Biochemist: The target is a winged helix-turn-helix DNA-binding protein from Tepidimonas: MRPARSTDPWTSHEAADRTAEFAPTQRNRILGMLRLYGPLTPEEISNLLGFEPYAIRKRLPELQKAGLAMPTGEVKPTRSGRHQRVWRAI

The starting nanobody, numbered sequentially along its chain, is: QVQLQESGGGLVQSGGSLRLSCAASRNISSLPLMGWYRQAPGNQRELVASIASTGYTKYVDSVKGRFTISRDIAENTVYLQMNSLNPEDTAVYYCKGYRWGEFGIEDYWGKGTQVTVSS

Modelled complex:
């Protein structure tokens, strides 16, 4: 279902379009923060860049597939107490 | 393109306080990140504290609880409040700003301001 305007929230379709349009820029900025700060969690990246959490969750695996970032094996608690994997640039 | 001017350095006794200021020539809310670095003689410059355009801050462990980075968007100025200073904090302190360039991130340095903490 490509257009979701009749049954799905139209805002989710518009958000997906904007996210796809900005994905290469988001990847480069996330990678830049990892290179500048060293290892970071997705929450820390979101706090630094202001990107929505779902965008961070999508970009990090893309960077990993490209051989540019990877999980360190460490985890850190988030502000809510949940745990997130720590990522680093390769 | 971005000019940064530090002020507020000087000589202070151990246990004392100083506040550094970094005035920017452009709207600091449009810069993705600003920060303070320091360099003691014979060492490389090291990050001290940073503040993102989102307001998010980070500190190196050795200054946590003693230093506070903040900003005043109306004055286009970033501050570093340094409390409980000790001689190991003696260094030239540099303001650094970043902007997104066409092919990555570009950085800009201030000229530096000397902080000397006597025992």
């Amino acid at each position: 279902m490509r257009p979701a305007r009749s049954t799905d929230p139209w805002t989710s379709h518009e958000a997906a379009d904007r996210t796809a349009e900005f994905a290469p820029t988001q990847r480069n900025r996330i990678l830049g923060m990892l290179r500048l700060y060293g290892p970071l969690t997705p929450e820390e990246i979101s706090n630094l860049l202001g990107f929505e959490p779902y965008a961070i969750r999508k970009r990090l695996p893309e960077l990993q597939k490209a051989g540019l970032a990877m999980p360190t094996g460490e985890v850190k608690p988030t502000r809510s107490g949940r745990h997130q994997r720590v990522w680093r640039a390769i | 393109q971005v000019q940064l001017q530090e002020s507020g350095g000087g000589l202070v006794q151990s246990g004392g306080s100083l506040r550094l200021s970094c005035a920017a020539s452009r709207n600091i809310s449009s810069l993705p990140l600003m920060g303070w670095y320091r360099q003691a003689p014979g060492n490389q410059r090291e990050l001290v504290a940073s503040i993102a355009s989102t307001g998010y801050t980070k500190y190196v462990d050795s200054v946590k609880g003693r230093f506070t980075i903040s900003r005043d968007i109306a004055e286009n100025t970033v501050y570093l409040q340094m409390n409980s200073l000790n001689p190991e904090d003696t260094a030239v302190y540099y303001c650094k700003g970043y902007r997104w360039g066409e092919f990555g991130i570009e950085d800009y340095w201030g000229k530096g301001t000397q902080v000397t903490v006597s025992s």

Structural biologist: All structures and outcomes here are computed predictions, unchecked by experiment.

Biochemist: Suppose the first trial swaps p.Ser50Ala and p.Lys58Ser into the binder's CDR2. Is that an upgrade?

Structural biologist: No, a large predicted downgrade. Ser50 hydrogen-bonds to target Tyr37, while Lys58 lies against that ring and forms a salt bridge with target Glu44. The variant has no reliable pose, and either mutation could be responsible.

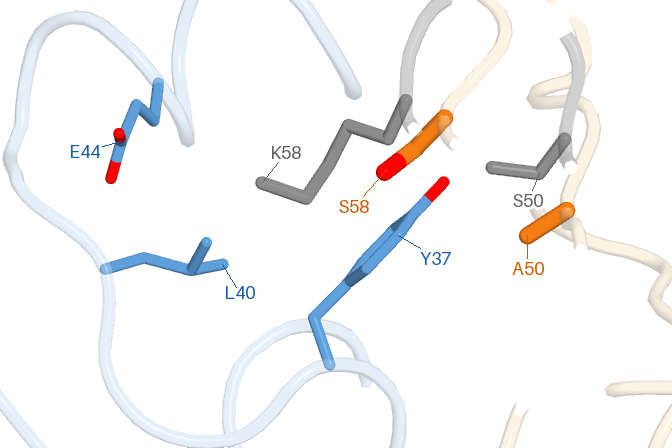
Mutations p.Ser50Ala and p.Lys58Ser near target Tyr37, Leu40 and Glu44, with old side chains gray, new ones orange and target residues blue. Here and below, any dashes link polar atoms that lie close in one sampled model; the text follows the consensus of the predictions, so the two can differ.

Biochemist: Is p.Leu33Ile, in CDR1, predicted to make the better binder?

Structural biologist: Yes, predicted better, and it becomes the running best. Leucine touches target Leu36 and Tyr37, whereas isoleucine touches Met33 and Tyr37. Its earlier branching may suit this hydrophobic patch. The gain comes even though binder Lys58 loses its salt bridge.

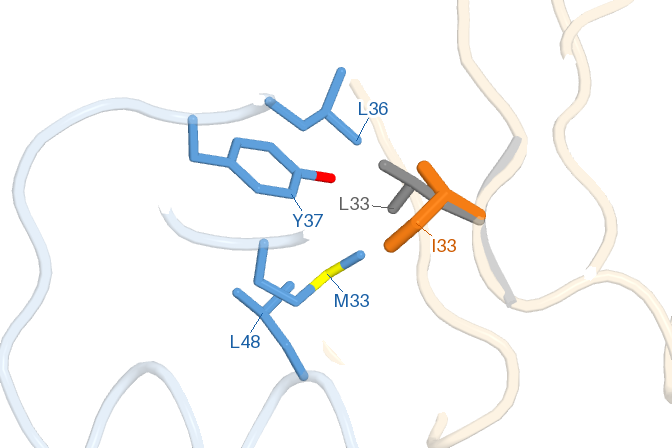
Mutation p.Leu33Ile near target Met33, Leu36 and Tyr37, with the old binder overlaid on the new pose.

Biochemist: Could p.Tyr56Arg, in CDR2, give a tighter hold?

Structural biologist: No, a far looser predicted hold, with no dependable pose. Tyr56 rests on target Asn47 and Leu48, and a flexible, charged chain probably replaces that broad ring poorly.

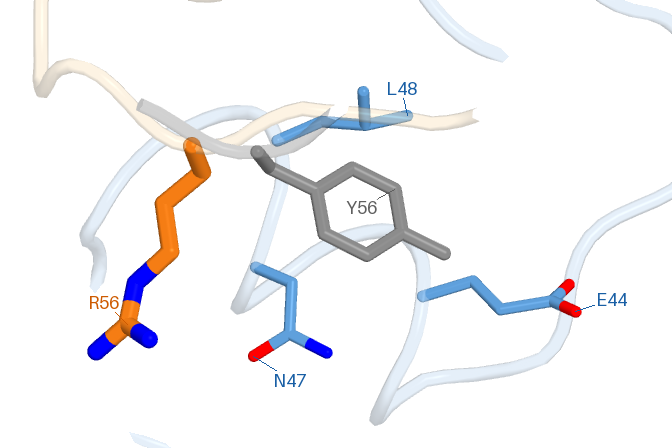
Mutation p.Tyr56Arg near target Glu44, Asn47 and Leu48.

Biochemist: Would p.Ser50Tyr bind any differently from the running best?

Structural biologist: Yes, much more weakly, by prediction. Serine's hydrogen bond to target Tyr37 gives way to an uncertain pose. Tyrosine also has a hydroxyl, but its ring is probably too bulky here.

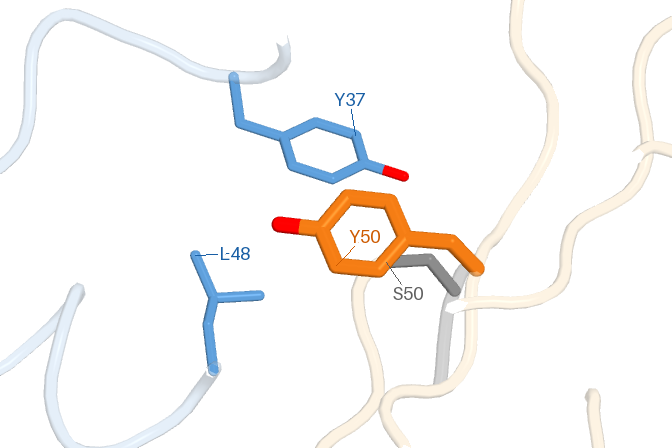
Mutation p.Ser50Tyr near target Tyr37 and Leu48.

Biochemist: Does pairing p.Arg26Lys with p.Tyr56Lys hurt binding?

Structural biologist: Yes, predicted binding suffers badly, and no clear pose emerges. Arg26, in CDR1, has no stable target contact, so I suspect the loss of Tyr56's packing on target Asn47 and Leu48, though this trial cannot separate them.

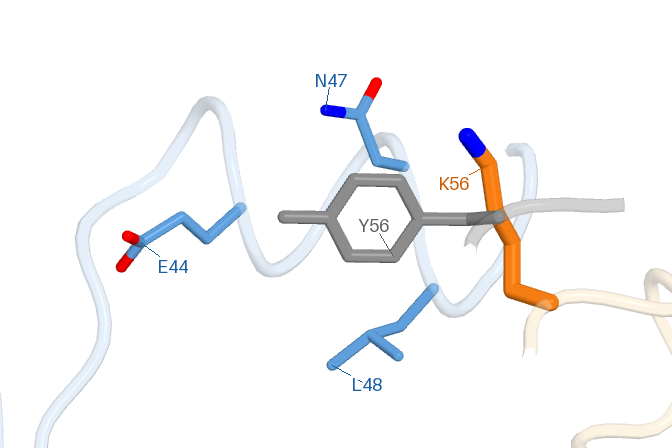
Mutation p.Tyr56Lys near target Glu44, Asn47 and Leu48.

Biochemist: Would p.Thr54Ile, in CDR2, be an upgrade?

Structural biologist: No, a steep predicted downgrade, without a trustworthy pose. Thr54 hydrogen-bonds to the backbone of target Asn47 and touches Leu49. Isoleucine keeps the branching but lacks the hydroxyl that probably makes that bond.

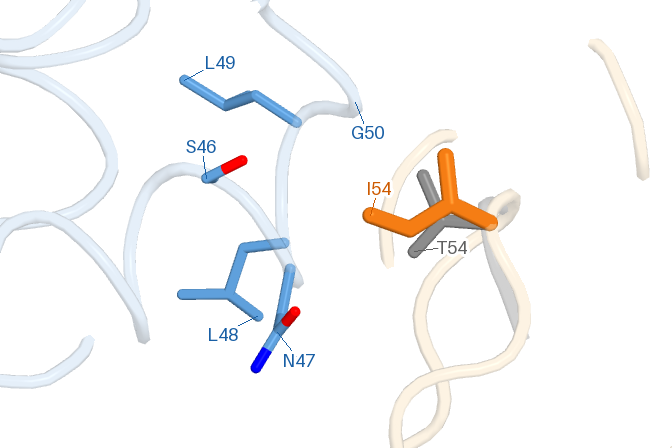
Mutation p.Thr54Ile near target Asn47 and Leu49, overlaid on the earlier pose.

Biochemist: Is the p.Tyr56Leu variant the better binder?

Structural biologist: No, predicted far worse, with its placement unresolved. Hydrophobicity alone seems insufficient against target Asn47 and Leu48, so tyrosine's flat ring or its hydroxyl may matter.

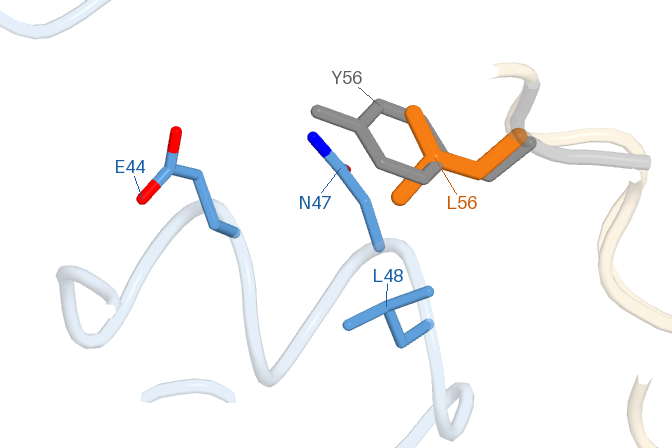
Mutation p.Tyr56Leu near target Asn47 and Leu48, overlaid on the earlier pose.

Biochemist: Could p.Lys58Gly tighten the hold?

Structural biologist: No, the modelled hold is far looser and the pose uncertain. Even without its salt bridge, Lys58 leans on target Tyr37. Glycine removes that side chain and may also loosen the binder's backbone.

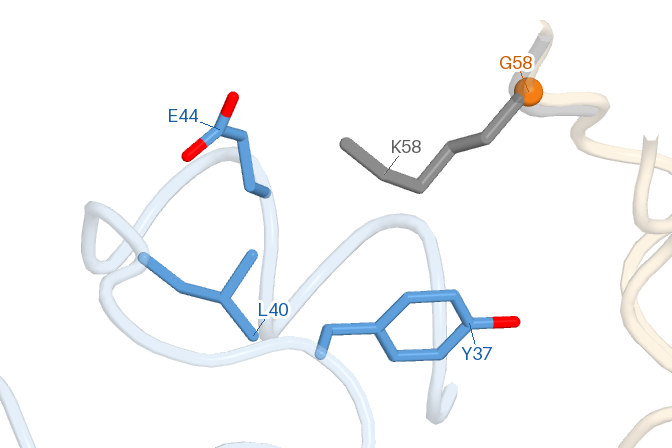
Mutation p.Lys58Gly near target Tyr37, Leu40 and Glu44, overlaid on the earlier pose.

Biochemist: Would p.Ala52Val, in CDR2, change binding?

Structural biologist: Yes, it is predicted to bind much more weakly, with no convincing pose. Alanine's methyl sits against target Leu48, perhaps too snugly to admit a branched side chain.

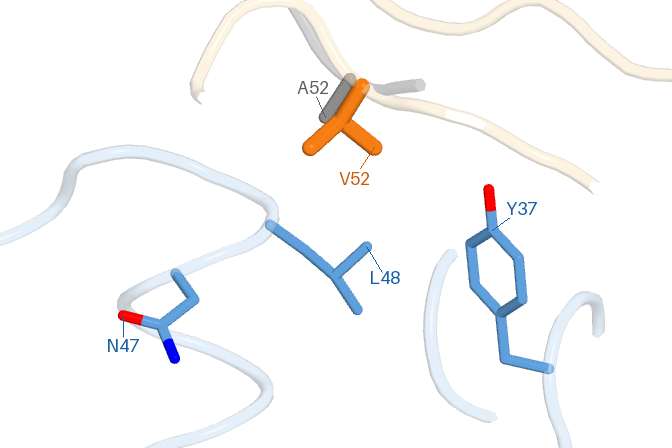
Mutation p.Ala52Val near target Tyr37, Asn47 and Leu48.

Biochemist: Do p.Thr54Ser and p.Tyr56Thr together hurt binding?

Structural biologist: Yes, severely in the prediction, which finds no reliable pose. The original pair covers target Asn47, Leu48 and Leu49. Both replacements keep a hydroxyl but offer less packing surface, and neither can be blamed alone.

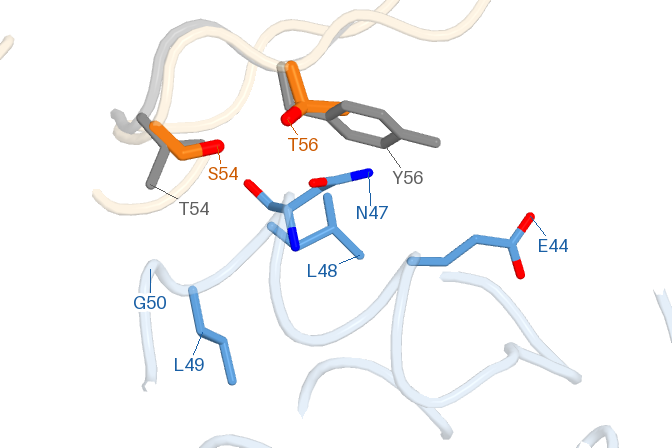
Mutations p.Thr54Ser and p.Tyr56Thr near target Asn47, Leu48 and Leu49, overlaid on the earlier pose.

Biochemist: Suppose someone swaps in p.Ser50Asp. Is that an upgrade?

Structural biologist: Yes, a predicted upgrade, and it is carried forward. Aspartate keeps serine's packing and hydrogen bond with target Tyr37, and its compact carboxylate may be a better acceptor for that hydroxyl. The pose also shifts: binder Arg26 gains a salt bridge to target Glu21, while binder Trp100 and Glu102 reach target Pro24 and Phe22, respectively.

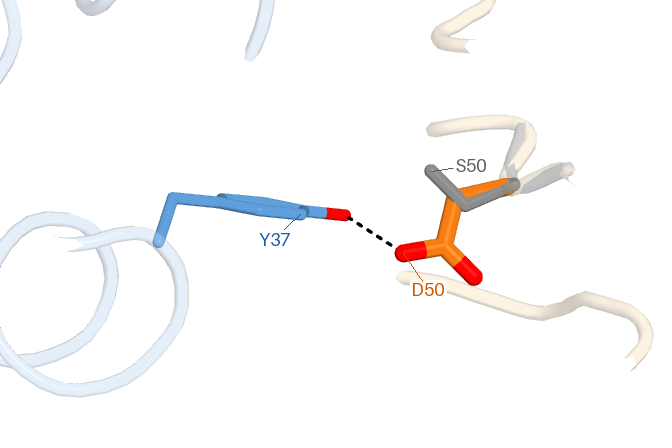
Mutation p.Ser50Asp near target Tyr37, with the old binder overlaid on the new pose.

Biochemist: Does p.Lys58Arg make the better binder?

Structural biologist: No, predicted worse. Arginine lies against target Tyr37 as lysine does, and binder Ile105 even gains packing on target Gly32 and Leu36. The contacts don't explain the decline.

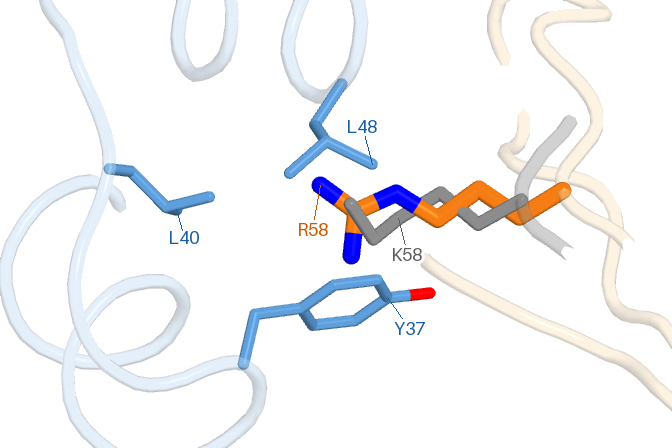
Mutation p.Lys58Arg near target Tyr37, Leu40 and Leu48.

Biochemist: Could p.Trp100Ser, in CDR3, give a tighter hold?

Structural biologist: No, the expected hold is far looser, and the pose becomes doubtful. Tryptophan spreads across target Trp10, Pro24, Arg29, Met33 and Leu49, a surface that small, polar serine presumably cannot cover.

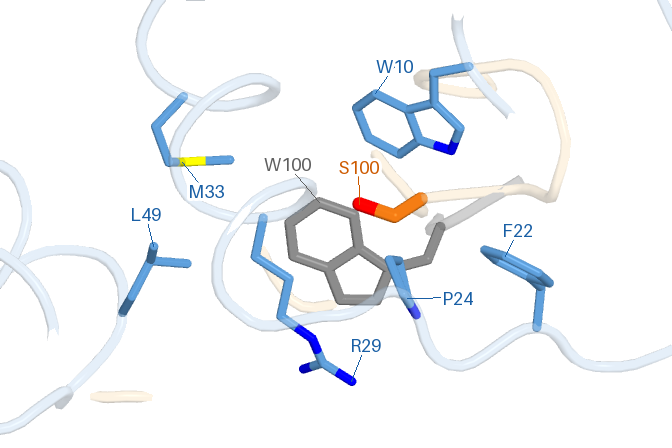
Mutation p.Trp100Ser near target Trp10, Pro24, Arg29, Met33 and Leu49, overlaid on the earlier pose.

Biochemist: Would p.Thr54His bind any differently?

Structural biologist: Yes, far more weakly in the model, with no settled pose. Histidine can hydrogen-bond, but its ring probably cannot reproduce threonine's close approach to the backbone of target Asn47.

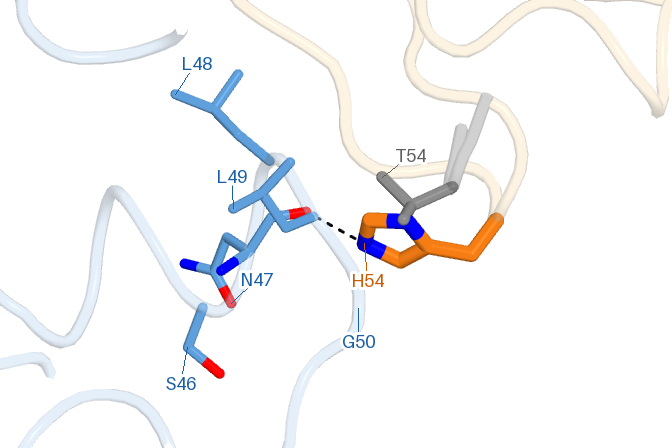
Mutation p.Thr54His near target Asn47, Leu48 and Leu49.

Biochemist: Does p.Gly101Val, in CDR3, hurt binding?

Structural biologist: Yes, it hurts predicted binding. Glycine's backbone hydrogen-bonds to target Trp10, whereas valine makes no lasting contact. The pose shifts, losing the contacts gained with target Glu21, Phe22 and Pro24. The loop may need glycine's flexibility here.

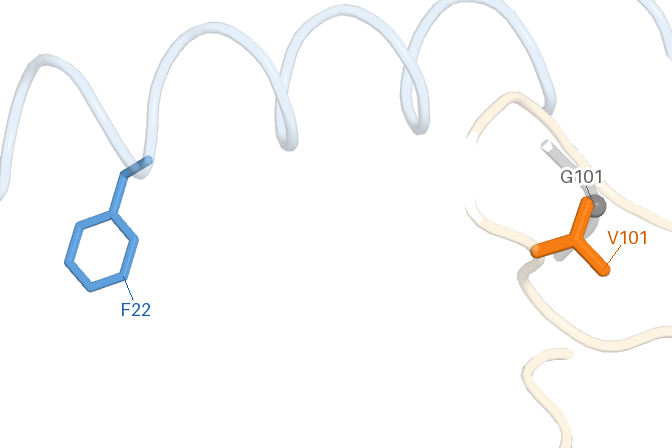
Mutation p.Gly101Val near target Phe22.

Biochemist: Would p.Gly104Gln with p.Ile105Met, both in CDR3, be an upgrade?

Structural biologist: Yes, a predicted upgrade, and both join the running best. Gly104 only grazes target Trp10, and glutamine finds no steady partner. Ile105 brushes target Trp10, Met33 and Leu36, whereas methionine settles against Gly32 and Leu36. Its flexible chain may fit that helix surface well, but neither mutation is isolated. The pose shifts and again sheds the contacts with target Glu21, Phe22 and Pro24, so those look dispensable.

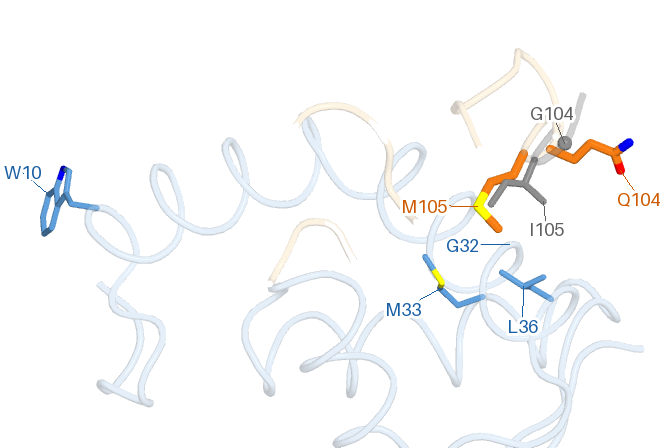
Mutations p.Gly104Gln and p.Ile105Met near target Trp10, Gly32, Met33 and Leu36.

Biochemist: Is the p.Lys58Tyr variant the better binder?

Structural biologist: No, predicted far worse. Lysine's packing on target Tyr37 disappears, and the new tyrosine makes no stable contact. A rigid ring may be unable to lie where lysine does.

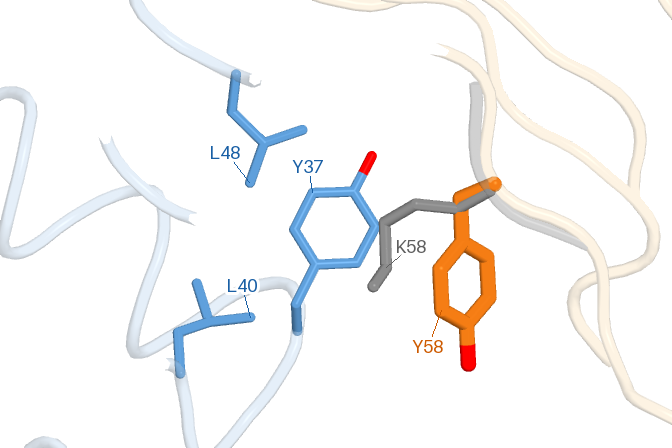
Mutation p.Lys58Tyr near target Tyr37, Leu40 and Leu48.

Biochemist: Could p.Lys58Leu give a tighter hold?

Structural biologist: No, the predicted hold stays similar, so Lys58 remains. Leucine also rests on target Tyr37, suggesting that a well-fitting aliphatic chain matters more here than positive charge.

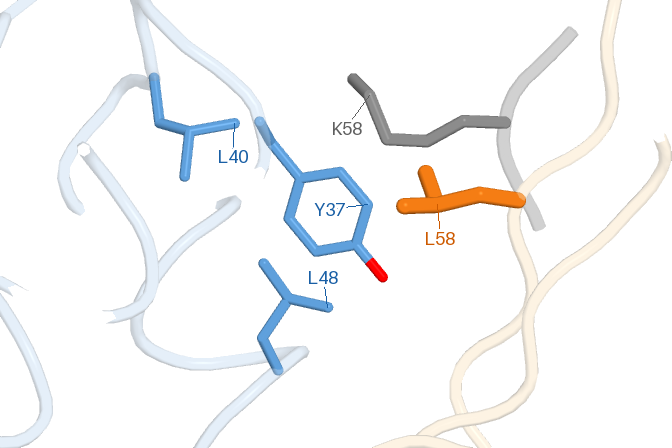
Mutation p.Lys58Leu near target Tyr37, Leu40 and Leu48.

Biochemist: Which design is best overall?

Structural biologist: The one carrying p.Leu33Ile, p.Ser50Asp, p.Gly104Gln and p.Ile105Met. It is predicted to bind far better than the start, with a confidently modelled interface.

Its sequence is: QVQLQESGGGLVQSGGSLRLSCAASRNISSLPIMGWYRQAPGNQRELVADIASTGYTKYVDSVKGRFTISRDIAENTVYLQMNSLNPEDTAVYYCKGYRWGEFQMEDYWGKGTQVTVSS

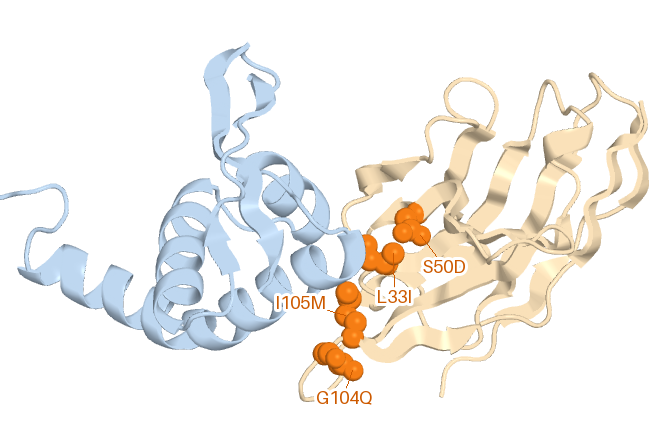
The final complex, with the target pale blue, the binder pale orange and side chains that differ from the start as orange spheres.

Biochemist: What does this target want from a binder?

Structural biologist: The predictions favor close packing on its helices, supported by well-placed hydrogen bonds. Around target Tyr37, they favor binder Ile33, a compact acceptor such as Asp50, and lysine or leucine at 58. Along target Asn47 to Leu49, they favor small Ala52, hydrogen-bonding Thr54 and aromatic Tyr56.

In CDR3, they favor the large ring of Trp100 against target Arg29, Met33 and Leu49, with glycine following it. Binder Tyr98 and Met105 cover target Leu36, although Tyr98 is never varied and Met105 is assessed only alongside Gln104.

They disfavor an aromatic ring at binder position 50, extra bulk at 52 or 54, removing the rings at 56 or 100, valine at 101, and glycine, arginine or tyrosine at 58. Salt bridges seem less important, since predicted binding improves in trials that lose them.